Client: Which surface of the target does this nanobody cover?

Consultant: A patch of loops, strand edges and a short helix on the S1 motif domain of Arabidopsis thaliana RRP5, an rRNA biogenesis protein.

Client: Here is the target: GSVVHAEITEIKPFELRVNFGNSFRGRIHITEVNDASTSDEPFAKFRVGQSISARVVAKPCHTDIKKTQLWELSVK

And here is the starting nanobody: QVQLVESGGRLVQTGGSLRLSCAASGDTFTRYSFGWFRQAPGKEREFVAAIYRDGGSTYYADSVAGRFTISRDNAKNTVALQMNSLKPEDTAIYYCAAARQLSDYTVRMYWGQGTQVTVSS

Backbone model:
């Protein structure tokens, strides 16, 4: 539930990738963006390099340190 | 630009299985990531499943995880949704969507016209 300041690093077809804190990586899935699932341009209001406020909704699924650890975030 | 046609929707019983297909034409298939979305009467369209253009990455809504499988066939230019253990709450119009990154910060979605799935008690 914590709110963090995250920087968008990549806009992918169904998710946004972000960095936050000192070294954490995260994503915001299309289901966590208002109105994106009905839009022809689901991420039109976002830009790479943009800082946004996002809420932490889940820890990374994997504990394997060899795989990318992506926190699940939301901007709803 | 890409054109999408869904097929395979029909009436099925609770607990049944159904396979939907989405044929893509009019552009290079491998440029696109694909998804399935659905819309029940009186509800907003919701995400169901996605498969990225790299061919290996998939993602599922929690409500369908473990029951539905998305796949793509680059040789046939088709995307499929295998739906198992169907429930009445899966009743909806299912839409195929194609997504392409047009610039560093623009993603464009293209939509099919939908195919109706009805799951009876």
């Amino acid at each position: 539930g914590s709110v963090v300041h995250a920087e968008i690093t990549e806009i992918k077809p169904f998710e946004l990738r972000v960095n936050f804190g000192n070294s954490f990586r995260g994503r915001i899935h299309i289901t966590e963006v208002n109105d994106a699932s009905t839009s022809d341009e689901p991420f039109a209001k976002f830009r790479v390099g943009q800082s946004i406020s996002a809420r932490v909704v889940a820890k990374p699924c994997h504990t394997d340190i060899k795989k990318t650890q992506l926190w699940e975030l939301s901007v709803k | 630009q890409v054109q999408l046609v869904e097929s395979g929707g029909r009436l099925v019983q609770t607990g049944g299985s159904l396979r939907l297909s989405c044929a893509a034409s009019g552009d290079t298939f491998t440029r696109y990531s694909f998804g399935w979305f659905r819309q029940a009467p009186g509800k907003e369209r919701e995400f169901v499943a996605a498969i990225y253009r790299d061919g290996g990455s998939t993602y599922y809504a929690d409500s369908v995880a473990g029951r539905f499988t998305i796949s793509r066939d680059n040789a046939k230019n088709t995307v499929a949704l295998q739906m198992n253990s169907l429930k009445p709450e899966d009743t909806a119009i299912y839409y195929c969507a194609a997504a392409r990154q047009l610039s560093d910060y623009t993603v464009r979605m293209y939509w099919g016209q939908g195919t109706q799935v009805t799951v009876s008690s």

Consultant: Numbering is sequential along each chain, with no antibody scheme. All structures are computed, and each change in binding reflects a prediction model's view of the interface rather than a measurement. Each variant is compared with the template, the best design so far.

Client: What does G35R do in CDR1?

Consultant: It is predicted to weaken binding sharply. Binder G35 only grazes target F14, and with arginine there is no reliable pose. A long, charged side chain probably has no room there.

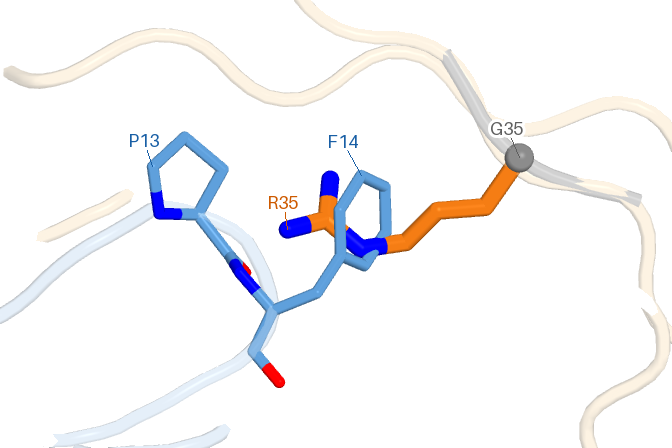
G35R, laid onto the template's pose, near target P13 and F14, with the old side chain gray, the new one orange and target residues blue. Each close-up shows one of several predicted models, with close polar atoms joined by dashes; the text goes by what most predictions agree on, which may be fewer bonds.

Client: And S33V/F34A, also in CDR1?

Consultant: The pair comes out behind in the prediction. Valine adds target F14 to serine's contact with P13, while position 34 stays marginal, but binder Y52 stops packing against both target residues. Removing the inward-facing phenylalanine may unsettle the loop, though either mutation could be responsible.

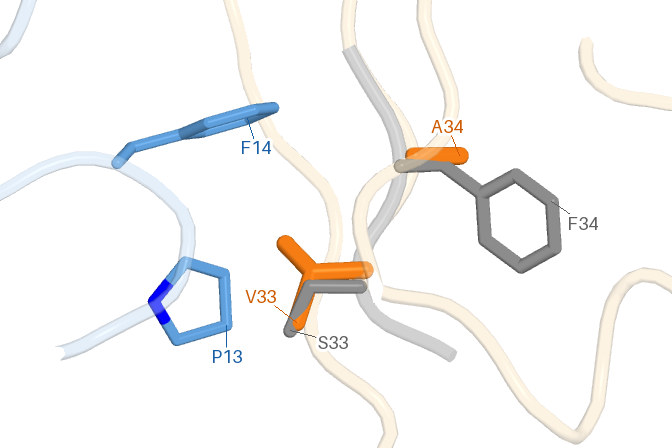
S33V/F34A beside target P13 and F14.

Client: How about Q101K/D104E in CDR3?

Consultant: Predicted binding is essentially unchanged. Position 101 goes from brushing target I11 to hydrogen bonding with its backbone, and 104 remains peripheral. Binder R108 loses its bond to the backbone of target D40, perhaps offsetting the gain.

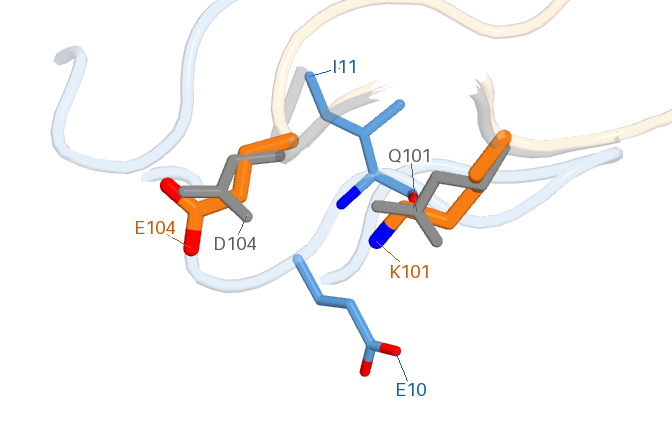
Q101K/D104E with target E10 and I11.

Client: What about G35Q?

Consultant: It is expected to reduce affinity. Glycine's light touch on target F14 gives way to an uncertain pose. Glutamine is neutral, so charge alone seems not to be the trouble here.

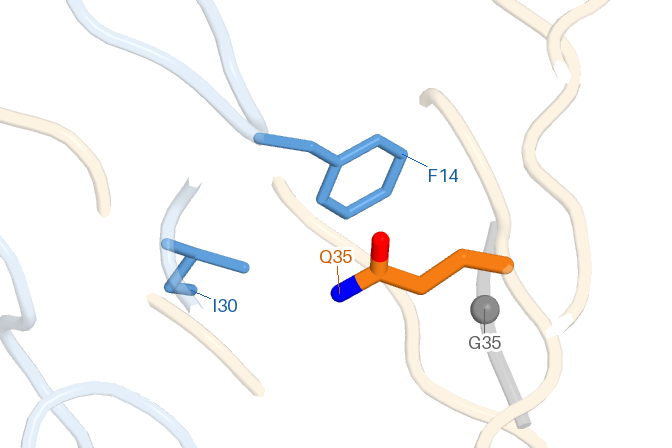
G35Q near target F14 and I30.

Client: How does D104R/M109V fare in CDR3?

Consultant: It comes out level in the prediction. Position 104 stays at the fringe despite the charge reversal. Valine keeps methionine's backbone bond to target D40 and its contact with P42, but no longer reaches F14. Gains elsewhere, including a salt bridge from binder E44 to target K76, may compensate.

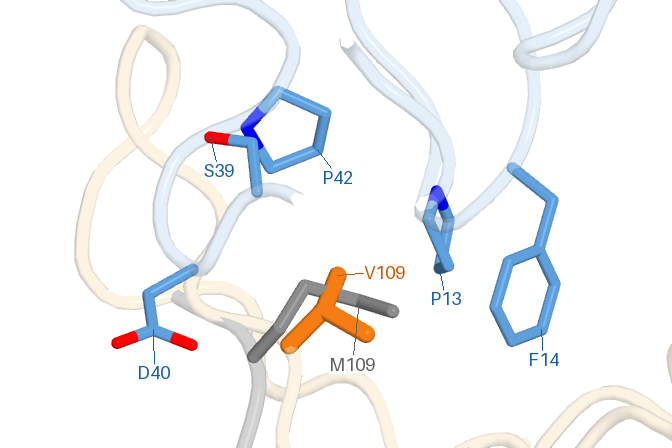
M109V among target P13, F14, S39, D40 and P42.

Client: And M109Q?

Consultant: That is predicted to destabilize the complex. Methionine lies against target F14, D40 and P42, whereas the glutamine variant finds no dependable pose. A polar amide presumably suits those nonpolar rings poorly.

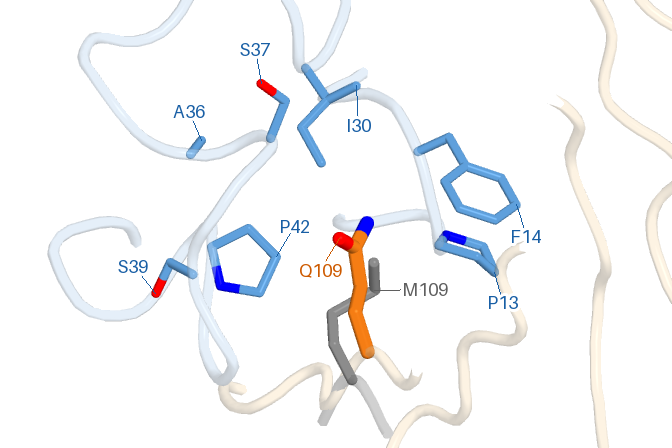
M109Q with target P13, F14, I30, A36, S37, S39 and P42.

Client: What about D104P/M109W?

Consultant: Predicted binding is improved, and this becomes the template. Tryptophan gives up the backbone bond to target D40 but spans P13, F14 and P42, a natural setting for a broad aromatic ring. Position 104, previously marginal, now rests against target E10 and forms a backbone hydrogen bond with I11. Either mutation, or both, could supply the gain.

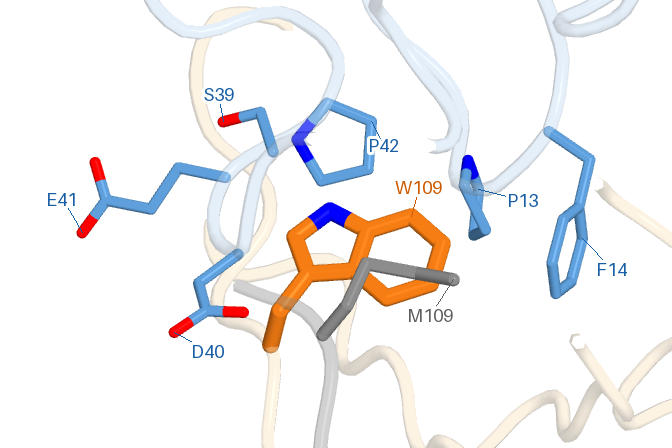
M109W against target P13, F14, S39, D40, E41 and P42.

Client: What does Y52S do in CDR2?

Consultant: It is expected to enhance affinity, so it is carried forward. Tyrosine packs against target F14 and hydrogen bonds to E15, while serine makes no lasting contact. However, binder Q101 now bonds to target E10 and lies against K12 and P13. Removing the ring may let CDR3 settle closer.

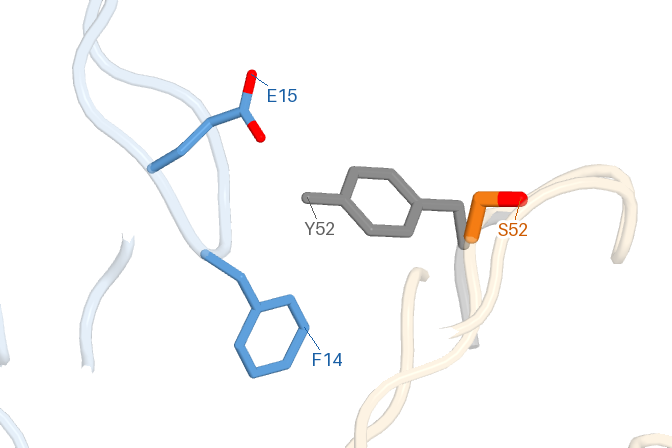
Y52S near target F14 and E15.

Client: And Y59I, in the same loop?

Consultant: The prediction shows no real change, so tyrosine stays. Both side chains lean on target H29, suggesting that this contact does not need an aromatic ring.

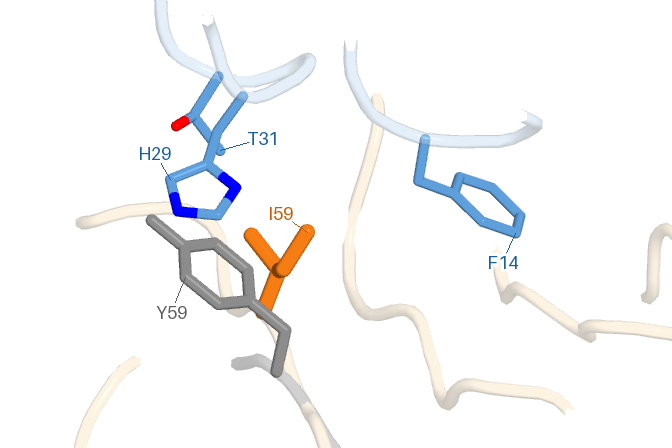
Y59I with target F14, H29 and T31.

Client: How does S33N/Y105H fare, across CDR1 and CDR3?

Consultant: Predicted binding is reduced. Position 33 still meets target P13 and F14, and 105 still meets V48, so the contacts do not explain the drop.

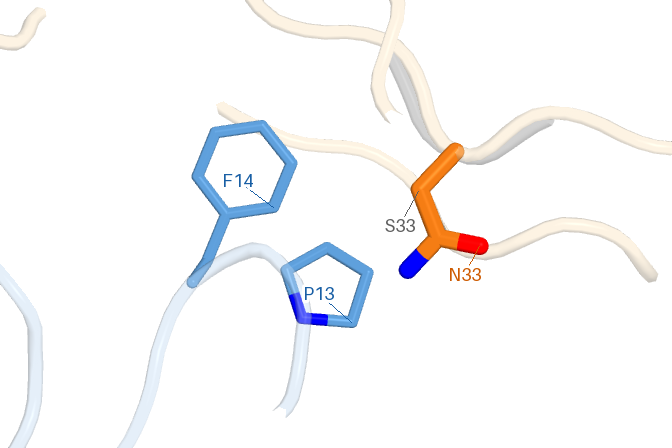
S33N beside target P13 and F14.

Client: What about Q101K alone on this template?

Consultant: It falls far behind in the prediction. Glutamine hydrogen bonds to target E10 and the I11 backbone while packing against K12 and P13. Lysine only skims E10 and I11, despite the nearby negative charge. Its earlier tolerance, alongside D104E, probably reflects how little Q101 does in the starting design.

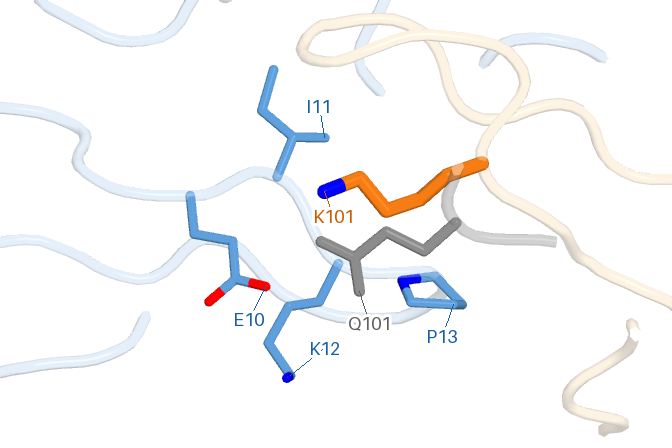
Q101K with target E10, I11, K12 and P13.

Client: And A50V in CDR2?

Consultant: It is predicted to destabilize the complex severely. Valine touches target F14 as alanine does, but binder F47 loses its own contact with that ring. Branching next to the backbone may disturb the fit.

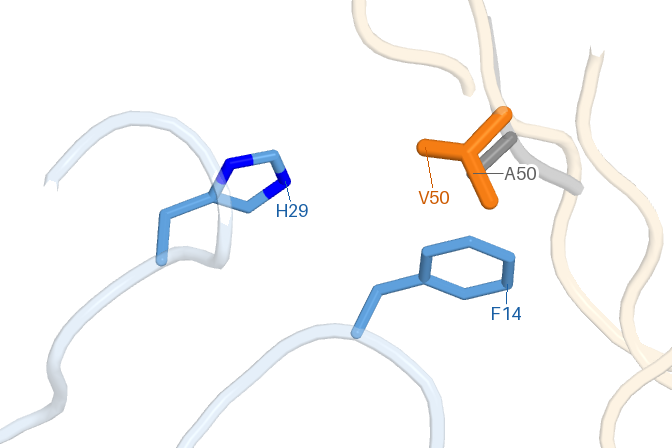
A50V near target F14 and H29.

Client: What does Y105H do by itself?

Consultant: Predicted binding holds steady, and the template is retained. Histidine rests on target V48 as tyrosine does. That points to S33N, alone or in combination, as the likely cause of the earlier pair's drop.

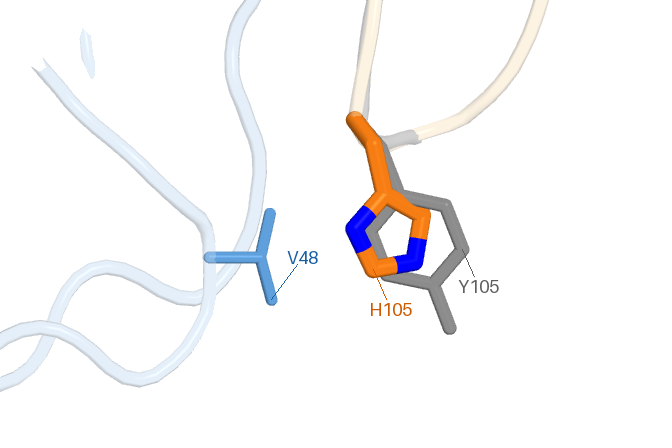
Y105H beside target V48.

Client: How about S103N/P104D in CDR3?

Consultant: Expected affinity is about the same, so neither is kept. Position 103 still only grazes target I11. Aspartate at 104 sits near the like charge of target E10 but preserves the backbone bond to I11. Proline therefore looks dispensable, hinting that tryptophan matters more in D104P/M109W.

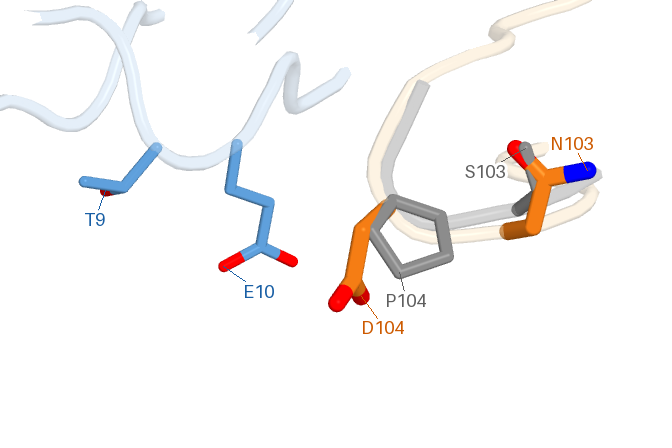
S103N/P104D near target T9 and E10.

Client: And A50N?

Consultant: It is predicted to strengthen binding and joins the template. Asparagine keeps alanine's contact with target F14 and adds a hydrogen bond to H29, while binder Y59 regains target R27. Unlike valine, it branches farther out and offers histidine a polar partner, which may explain the difference.

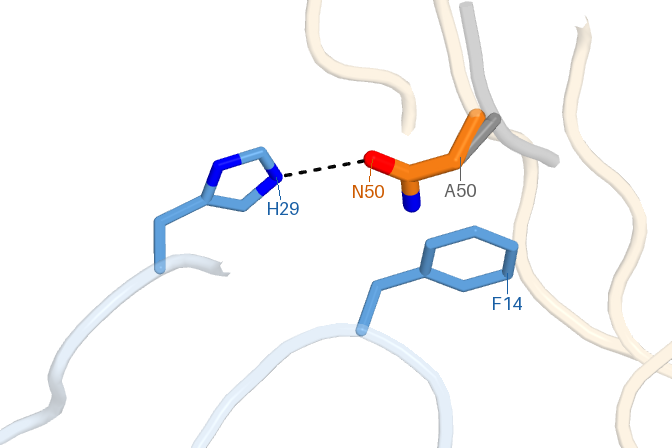
A50N with target F14 and H29.

Client: What about G35V?

Consultant: Predicted binding is greatly reduced. Valine presses on target F14, which glycine hardly reaches, but binder F37 and F47 both lose that ring, and F37 also loses target I30. The new contact seems to fill space that F14 needs.

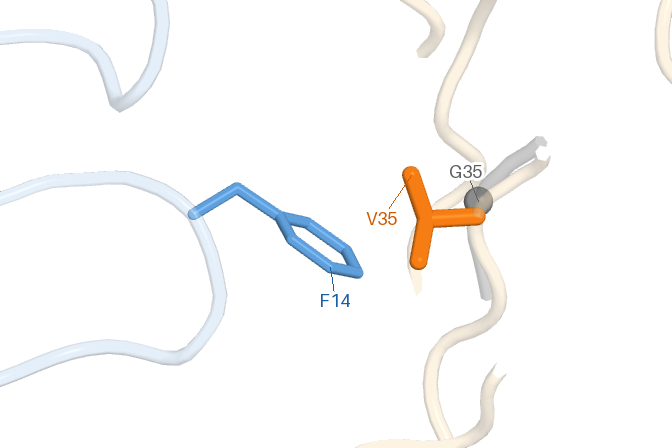
G35V against target F14.

Client: And G35K?

Consultant: Lysine is expected to reduce affinity steeply. Glycine's faint contact with target F14 is replaced by no trustworthy pose at all, again consistent with crowding.

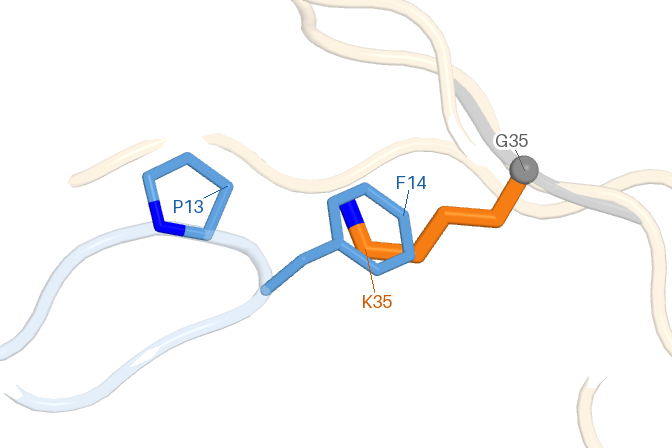
G35K, laid onto the template's pose, near target P13 and F14.

Client: How does S33L/N50R fare?

Consultant: It comes out far behind in the prediction. Leucine keeps serine's contacts with target P13 and F14. Arginine still touches F14, but loses the hydrogen bond to H29 and brings positive charge close to target R27. Repulsion is plausible, though leucine's bulk could also contribute.

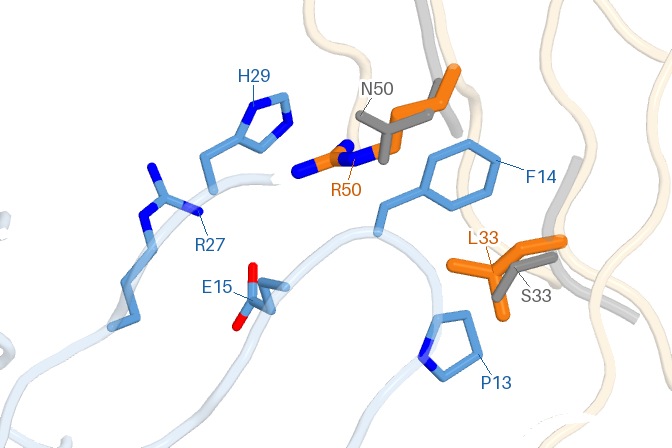
S33L/N50R with target P13, F14, E15, R27 and H29.

Client: Which design is best overall?

Consultant: The one carrying A50N/Y52S/D104P/M109W. It is far ahead of the start in the prediction, with a confidently modelled interface: QVQLVESGGRLVQTGGSLRLSCAASGDTFTRYSFGWFRQAPGKEREFVANISRDGGSTYYADSVAGRFTISRDNAKNTVALQMNSLKPEDTAIYYCAAARQLSPYTVRWYWGQGTQVTVSS

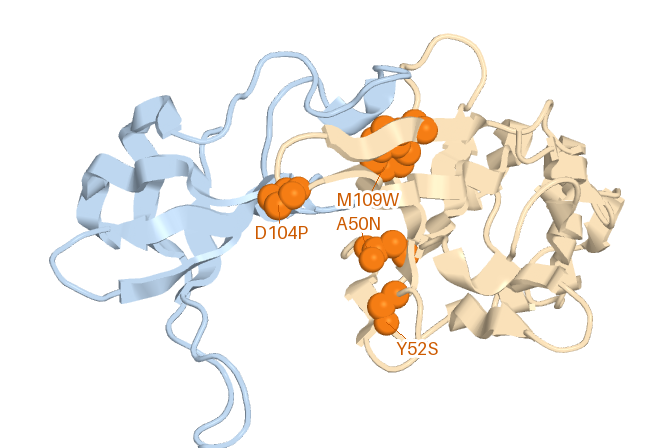
The whole final complex, target pale blue and binder pale orange, with side chains that differ from the start as orange spheres.

Client: So what does this target want from a binder?

Consultant: The predictions favor a close fit around target P13 and F14. Binder F37 and F47 supply aromatic packing against F14, and a large nonpolar side chain at 109, tryptophan here, reaches both residues and P42. Glycine at 35 appears to leave the necessary room, and serine at 52 is preferred to tyrosine.

Around that core, they favor neutral hydrogen bonding side chains: asparagine at 50 for target H29, and glutamine at 101 for target E10 and the I11 backbone. Binder R45 and W111 engage the target's S37 to D40 stretch, though neither is varied. Positions 59, 103, 104 and 105 tolerate the replacements tried.

The predictions argue against added bulk at 35, valine at 50, glutamine at 109, and lysine at 101 once that position is engaged. Arginine at 50 and larger residues at 33 also look unfavorable, but that evidence comes only from paired mutations.